Reading the interface of a minibinder against a response regulator receiver

The target is a response regulator receiver from Fluviicola: MEKYPFFGLRIQVLDDNPFYTTLYKLQLERELLTAYSMHQNHFKISTYTDSAEFLTDLPGIHSISFLDYNLGNNLTGLDVMDKIKRQTTLAKVYIVTDENNSFILRSCLDAGADGIIFKNNELMELSLMVIQQTINSPDFPYQLNVPRIN

The starting design is a 94-residue minibinder: MAREREIDPEKARRILRSARRGDYTLRTPDGDLRLGPDPLPLPTPDGHLYAFQLVDEDGRRYMAIIDARTLRAAYFTDREGELERELRRARRRR

This is the structural model for those sequences.
Amino acid sequence: MEKYPFFGLRIQVLDDNPFYTTLYKLQLERELLTAYSMHQNHFKISTYTDSAEFLTDLPGIHSISFLDYNLGNNLTGLDVMDKIKRQTTLAKVYIVTDENNSFILRSCLDAGADGIIFKNNELMELSLMVIQQTINSPDFPYQLNVPRIN
Amino acid sequence: MAREREIDPEKARRILRSARRGDYTLRTPDGDLRLGPDPLPLPTPDGHLYAFQLVDEDGRRYMAIIDARTLRAAYFTDREGELERELRRARRRR
């Protein structure tokens, strides 16, 4: 039996280093389940260490993608972002990087990245913040019930 | 909070060498974190990631993930051991 169609927020993570994709999966699943526990069908978190695999499963509308800048094989996160944004303008894309070259960072923003998140001790906090901002945006078509943690 | 902290490679190496004994204490800004036994391999394509339990003086639990090949490592809080239990349950299901 096939799974039910997904109709909520897709969260995609692409980084050729499995340390980061694992960190994202563990932390996002825990924090989103804690904060939005009644909304399991409203989040789908997919992690990829292989950019070719990611490109066969490009996200649709109502998605957030966290893309490492250096993907190997002469690919950057900007190349992947271009493909996502050509498919839909409603996708949000954040470049995740340990790069501090201001020229590269400026190029990412000029190319249309929705933001840059540095690979430091704030990585997961900022990633969760932008997810929450997207969910709480008046333009988000699914109004998820935010569980009370109090 | 969902804040992770890096573990430097030398300390990550010590954790890996000490895993079976559970006899290592990691000095961190969050205090002294005692290494728990029974590291848990994580299902990744390359098979070199492991999860470790760490516990501070007050019994607060943390999880470390360590890449045994590259020694990249980080730790973060694991409220009530929630992640450890979930990962062990998922492994038994295969």
């Amino acid at each position: 039996m096939e799974k039910y169609p997904f109709f909520g927020l897709r969260i995609q993570v692409l980084d050729d280093n499995p340390f980061y994709t694992t960190l994202y999966k563990l932390q996002l699943e825990r924090e989103l389940l804690t904060a939005y526990s009644m909304h399991q069908n409203h989040f789908k978190i997919s992690t990829y260490t292989d950019s070719a695999e990611f490109l066969t499963d490009l996200p649709g509308i109502h998605s957030i993608s966290f893309l490492d800048y250096n993907l190997g094989n002469n690919l950057t996160g900007l190349d992947v972002m271009d493909k996502i944004k050509r498919q839909t303008t409603l996708a949000k894309v954040y470049i995740v990087t340990d790069e501090n070259n201001s020229f590269i960072l400026r190029s990412c923003l000029d190319a249309g990245a929705d933001g840059i998140i540095f690979k430091n001790n704030e990585l997961m906090e900022l990633s969760l913040m932008v997810i929450q901002q997207t969910i709480n945006s008046p333009d988000f078509p699914y109004q998820l019930n935010v569980p009370r943690i109090n | 909070m969902a804040r992770e902290r890096e573990i430097d490679p030398e300390k990550a190496r010590r954790i890996l060498r000490s895993a079976r004994r559970g006899d290592y204490t990691l000095r961190t800004p969050d205090g002294d974190l005692r290494l728990g036994p029974d590291p848990l391999p994580l299902p990744t394509p390359d098979g070199h990631l492991y999860a470790f339990q760490l516990v501070d003086e007050d019994g607060r639990r943390y999880m470390a993930i360590i890449d045994a090949r590259t020694l990249r490592a980080a730790y973060f809080t694991d409220r009530e051991g929630e992640l450890e239990r979930e990962l062990r349950r998922a492994r038994r299901r295969r």

The site is largely helical. Target residues P18, F19, Y20, T22, L23, L26 and Q27 form a mostly hydrophobic face, covered by the binder's strand residues L49, I65, R72, A74 and F76 and by L87 from its second helix. Nearby, the target's charged R30, E31 and E125 meet that helix or the binder's N-terminal loop. All structures and effects described here come from computational predictions assessed at the interface, not from measurements.

Binder E86, in the second helix, has no stable contact with the target. What does reversing its charge with E86R do?

Result: Predicted affinity falls, and the starting design remains the running best. The variant cannot be placed reliably on the target, and with no original contact to lose, the cause is unclear.

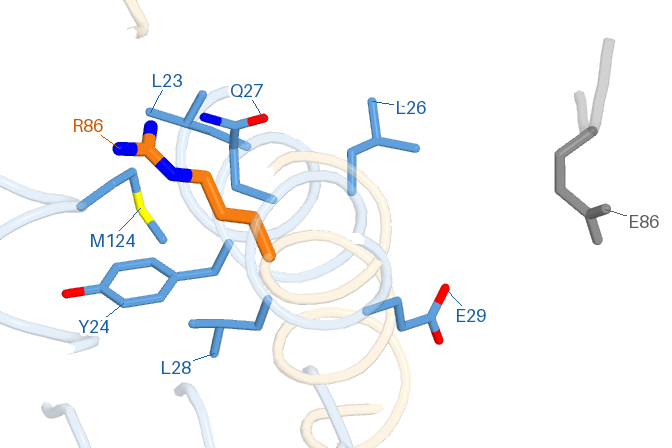
E86R on the earlier pose near target L26, Q27 and E29, with the old side chain gray, the new one orange and target residues blue. Only one of the repeated predictions is pictured each time, with dashes for its possible hydrogen bonds; the text counts only contacts that most of the models share.

How does R72Y, which puts an aromatic ring on the binder's fifth strand, fare?

Result: The variant is predicted to bind more weakly. R72 lies against target F19 and Y20 and hydrogen bonds to Y20. Tyrosine might seem a natural neighbour for those rings, but no dependable pose emerges to show it replacing these contacts.

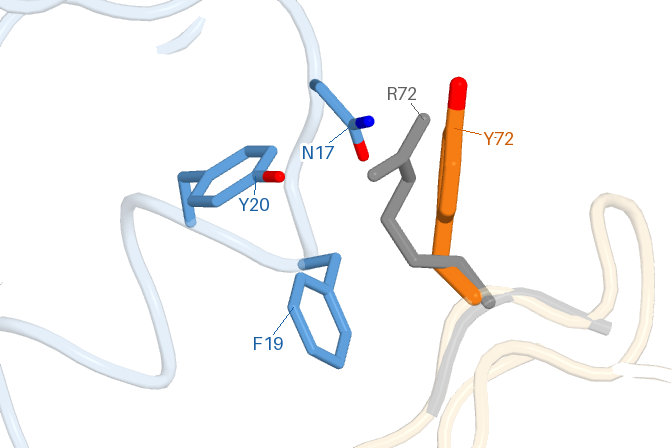
R72Y on the earlier pose, beside target N17, F19 and Y20.

What if two binder strand residues change size together, through I65W and F76V?

Result: The pair gives a predicted loss. I65 touches target F19 and L23, and F76 touches L23 and Q27, whereas the variant's placement is uncertain. Tryptophan may crowd the patch or valine may leave a gap, but their effects cannot be separated.

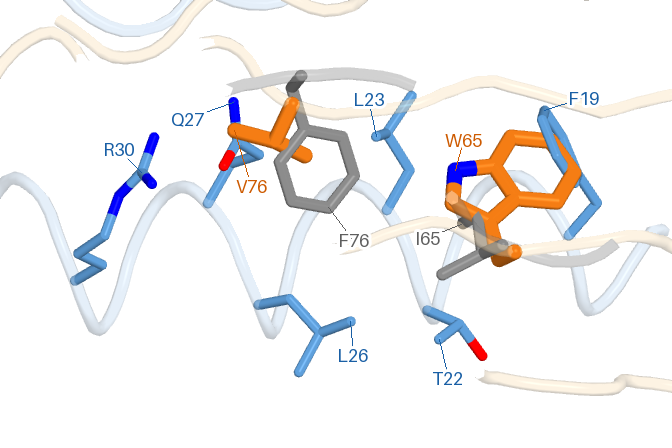
I65W and F76V on the earlier pose, with target F19, L23 and Q27.

Would a small hydrophobic side chain, R72V, suit the binder's fifth strand?

Result: Predicted affinity drops, and the variant has no well-defined position on the target. Valine cannot reproduce arginine's side-chain hydrogen bond to target Y20. Together with R72Y, this suggests that offering hydrophobic surface is not enough here.

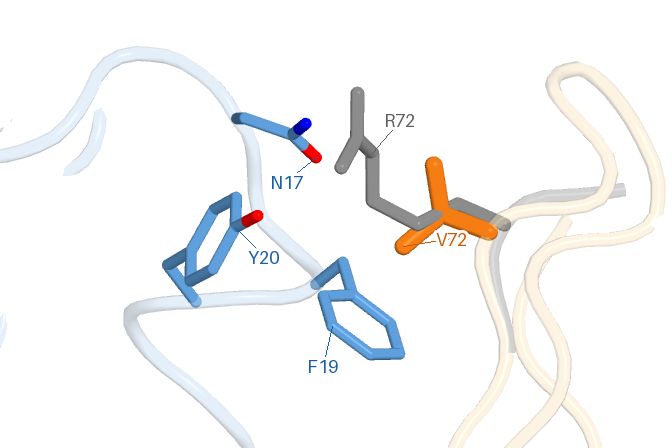
R72V on the earlier pose, beside target N17, F19 and Y20.

What follows when L83Q makes a position in the binder's second helix polar?

Result: Weaker binding is predicted. L83 rests against target R30, whose side chain has a hydrocarbon stem as well as a charged tip. Glutamine may cover that stem less well, though the new pose is too uncertain to tell.

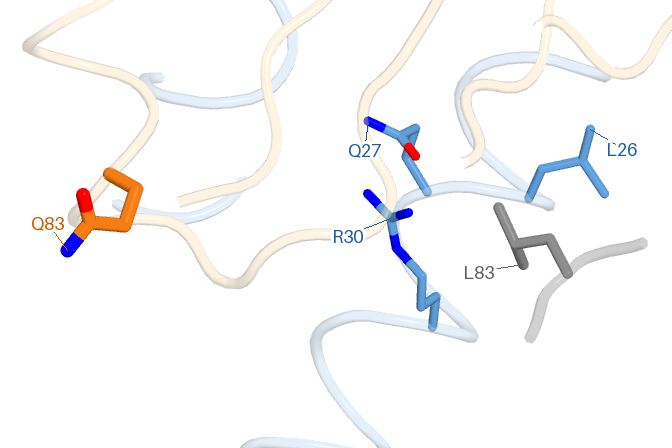
L83Q on the earlier pose, near target L26, Q27 and R30.

R72E and T77E add two acidic side chains to the binder's fifth strand. Which way does the prediction move?

Result: Predicted affinity rises, and both swaps enter the running best. E72 keeps the contact with target F19 and hydrogen bonds to N17 in place of Y20. E77 loses the backbone hydrogen bond that T77 makes to target R30. Elsewhere, binder I65 gains target L26, while binder E4, A74 and L83 lose L23, F19 and R30, respectively.

Like arginine, glutamate has a flexible stem and a polar tip, which may explain why it fits where tyrosine and valine do not. Still, neither swap is tested alone, so the gain belongs to the pair.

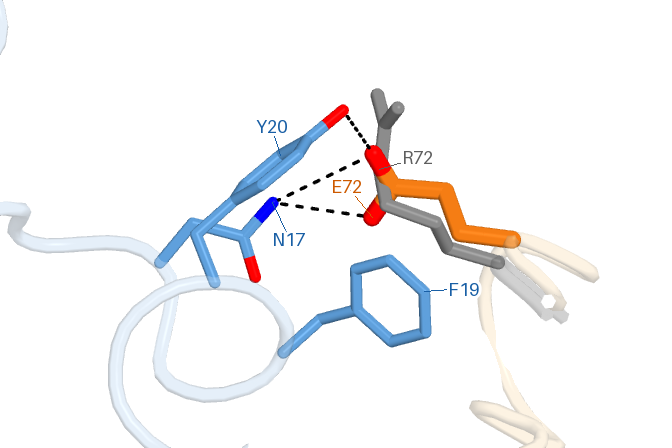
R72E with target N17, F19 and Y20.

What comes of trading acid for aromatic in the binder's second helix, with E82Y?

Result: Predicted affinity is about the same, and the swap is not kept. E82 forms a salt bridge with target R30, while Y82 meets F19 in a different pose. Similar outcomes can thus hide different arrangements.

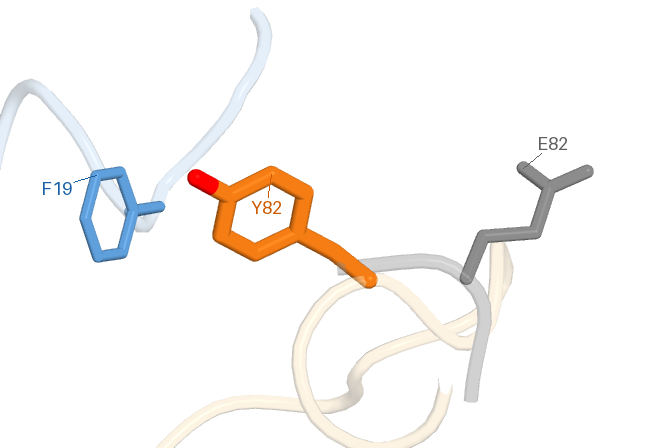
E82Y beside target F19, with the old binder overlaid on the new pose.

R79K preserves a positive charge in a binder loop. Does the choice of side chain matter?

Result: The swap brings a predicted loss. In the running best, R79 makes a salt bridge with target E31 and a hydrogen bond to T34. The lysine variant has no trustworthy pose; perhaps its single amino group cannot serve both partners as arginine's broad tip does.

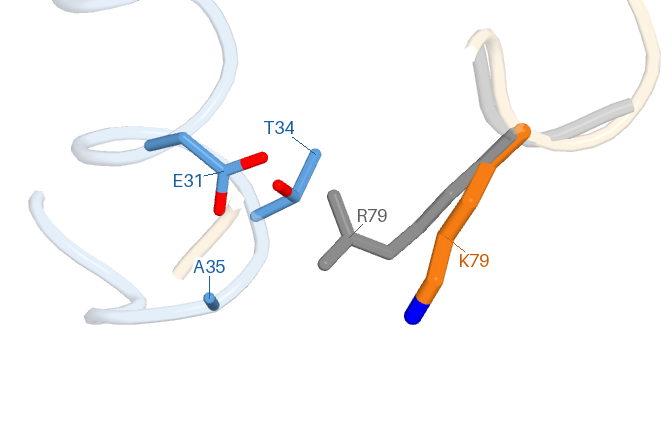
R79K on the earlier pose, near target E31, T34 and A35.

How does the binder respond to R3Y in its N-terminal loop together with F76Q in its fifth strand?

Result: Predicted affinity falls sharply, and no clear docking arrangement remains. R3 only grazes target Q27 and E125, whereas F76 sits against L23 and Q27. Losing that ring is a plausible cause, consistent with the earlier pair containing F76V, but neither variant isolates it.

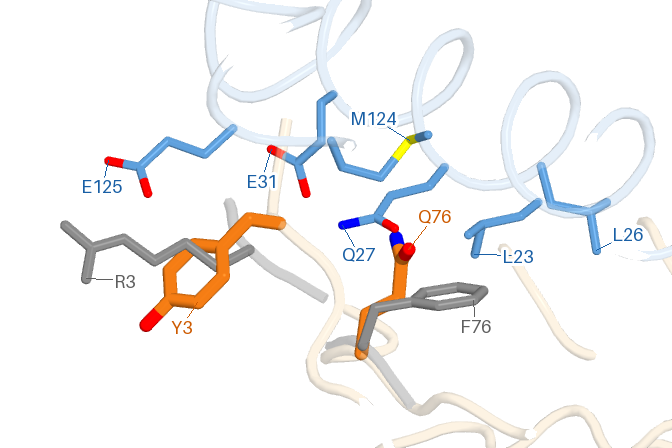
F76Q and R3Y on the earlier pose, with target L23, Q27 and E125.

What does E86R do in a binder that now carries E72 and E77?

Result: This variant is predicted to bind more tightly and becomes the running best. E86 here forms a salt bridge with target R30; R86 instead lies against L33 and hydrogen bonds to Q40 as the pose shifts. Binder F76 gains target L26 and R30, and E77 gains a backbone hydrogen bond to R30, although E82 loses its salt bridge to that residue. The same swap gives a predicted loss in the starting design, so its effect depends on the surrounding sequence.

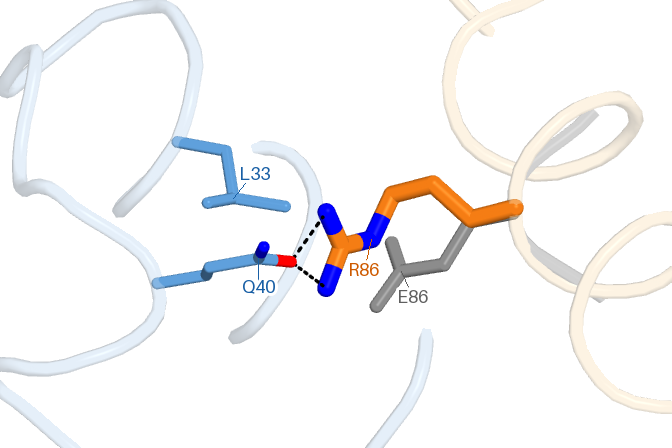
E86R with target L33 and Q40, the old binder overlaid on the new pose.

What happens when A2W and R86I add hydrophobic side chains to the binder's N-terminal loop and second helix?

Result: The combination is predicted to bind more weakly. A2 has no lasting contact, while W2 reaches target Y20, L23, Y24 and L123. However, I86 keeps only the L33 contact, without the hydrogen bond to Q40, and binder F76 loses target L26. These losses may outweigh the tryptophan's new packing, though neither swap can be blamed alone.

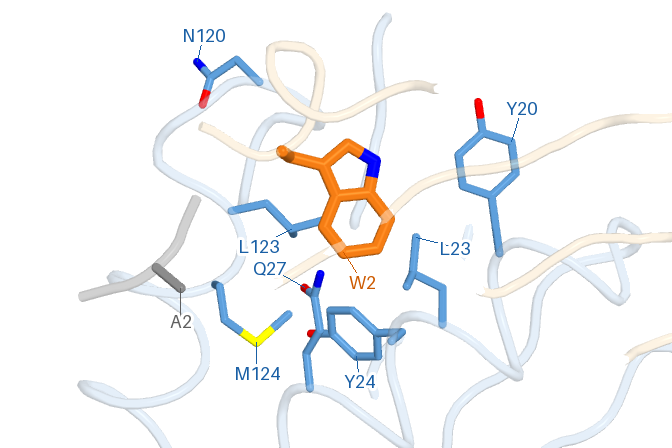
A2W among target Y20, L23, Y24 and L123, the old binder overlaid on the new pose.

Binder E6 is a loop residue without a consistent partner on the target. What does E6F change?

Result: There is a predicted gain, and F6 is carried forward. Its ring settles against target F19, although binder F76 loses contact with R30. Covering more of the target's aromatic surface probably accounts for the benefit.

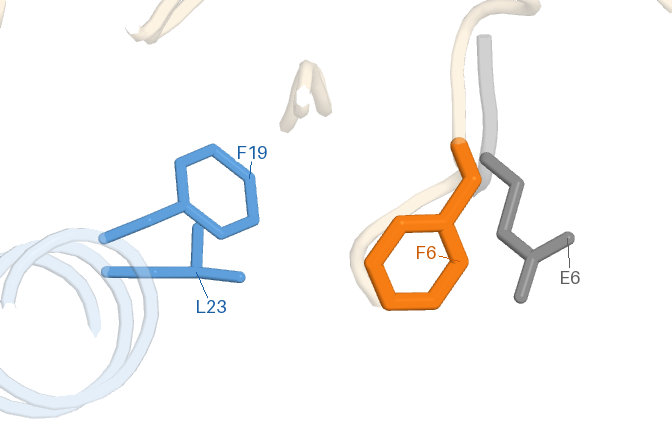
E6F near target F19 and L23.

In the same binder loop, how does E4V, from a charged side chain to a small branched one, turn out?

Result: Predicted affinity rises, and V4 joins the running best. E4 contacts target L23 and Q27 and hydrogen bonds to Q27, including through the backbone. V4 gives up those bonds, keeps both packing contacts and adds M124, while binder L83 loses target L26. Burying a charge is costly, so valine may suit these largely nonpolar surroundings better.

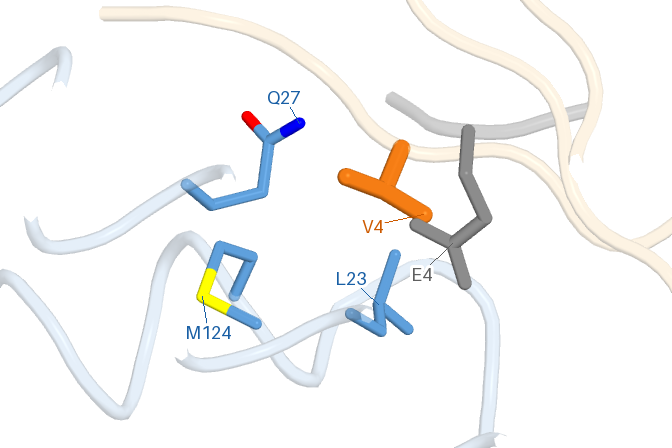
E4V with target L23, Q27 and M124.

Does a polar first residue, M1Q, alter the binder's predicted affinity?

Result: It holds about level, so M1 stays. Methionine lies against target E125, while glutamine only brushes R30 and E31. The E125 contact seems to contribute little.

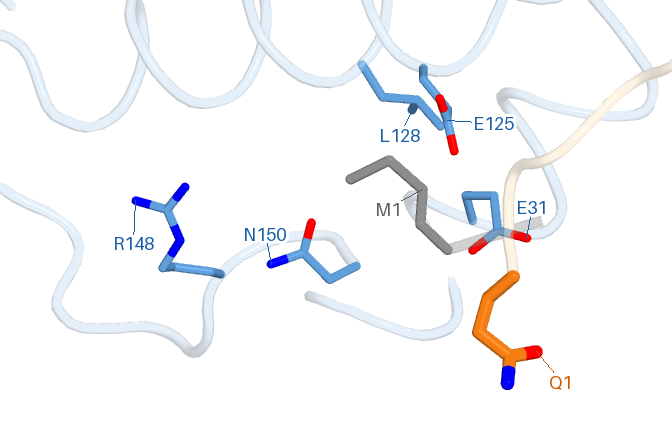
M1Q near target E31, E125 and L128.

What about R3K, another swap between positive side chains in a binder loop?

Result: No real change is predicted, and R3 is retained. Arginine hardly reaches target E125, and lysine has no persistent contact. Unlike binder R79, this arginine has little to lose.

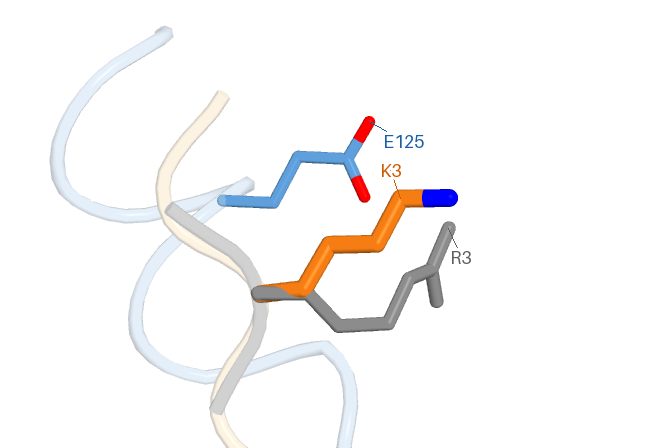
R3K beside target E125.

K11Q removes a charge from the binder's first helix. What is the effect?

Result: Predicted binding is much the same, and the running best stands. Neither side chain engages the target, which fits a position away from the interface.

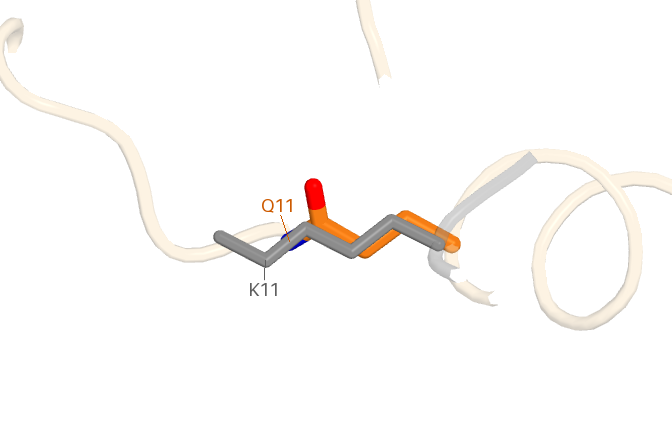
K11Q, with no target residue close enough to be drawn.

How does a shorter hydrophobic residue at the binder's N-terminus, M1V, compare?

Result: Predicted affinity scarcely moves, and the swap is left out. Methionine's contact with target E125 dwindles to a glancing one with valine. As with M1Q, the position appears tolerant.

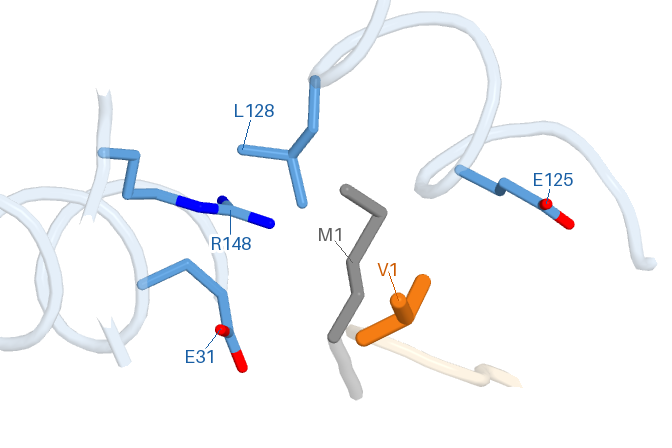
M1V near target E31, E125 and L128.

Binder A73, on the fifth strand, is just within reach of target F19. What does A73Y do?

Result: The predicted loss is large, and A73 stays. Despite its size, tyrosine still only skims F19. Binder A74 gains a contact with F19, while F6 loses one with target K119. The added bulk may disturb neighbouring residues, but these modest changes do not explain so large a fall.

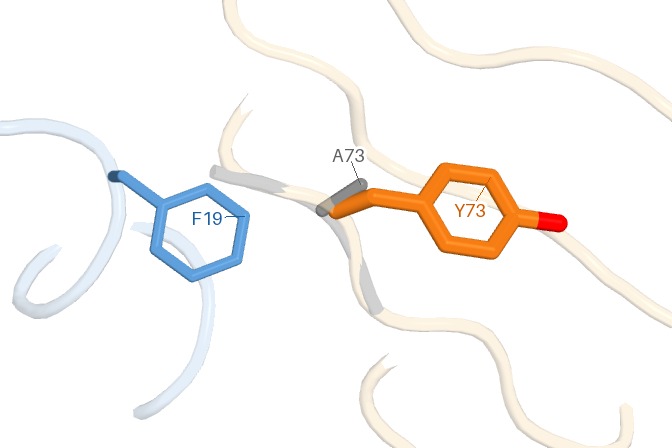
A73Y beside target F19.

The best design overall carries E4V, E6F, R72E, T77E and E86R, and is predicted to bind far more tightly than the start: MARVRFIDPEKARRILRSARRGDYTLRTPDGDLRLGPDPLPLPTPDGHLYAFQLVDEDGRRYMAIIDARTLEAAYFEDREGELERRLRRARRRR

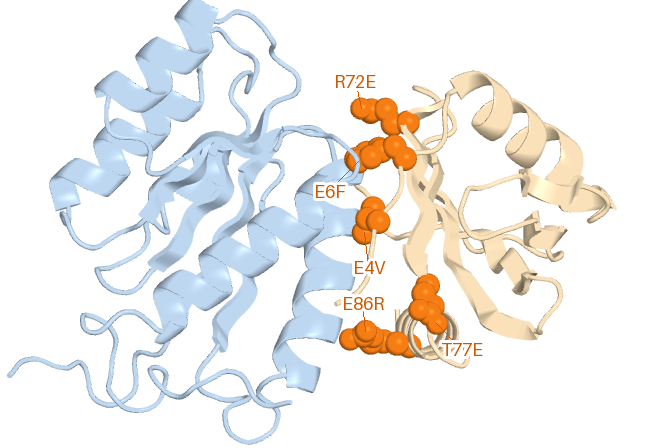
The whole final complex, with the target pale blue, the binder pale orange and side chains that differ from the start as orange spheres.

In this confidently modelled complex, the binder covers the target's F19, L23 and L26, and the predictions favor hydrophobic side chains there. On the binder's strands, L49 meets target F19 and T22, I65 meets F19 and L26, and F76 meets L23 and Q27. Binder T44, L83 and L87 extend the coverage to target P18, R30 and L26, respectively. In the N-terminal loop, the favored choices are a small nonpolar residue at position 4 and an aromatic one at position 6. In the final design, F6 touches target F19, Y20, K119, N120 and N121, with a backbone hydrogen bond to N121.

Around that patch, the predictions favor particular polar residues. Binder E72 and E77 are supported as a pair, with E72 hydrogen bonding to target N17 and E77 making a backbone hydrogen bond to R30. Arginine is preferred to lysine at binder position 79, and to glutamate at 86 once that pair is present, although neither arginine is among the final design's steady contacts.

The predictions argue against tyrosine or valine at binder position 72, tyrosine at 73 and glutamine at 83. They also disfavor both paired swaps that remove F76, and the combination of A2W with R86I. The single swaps tried at positions 1, 3 and 11 make little predicted difference.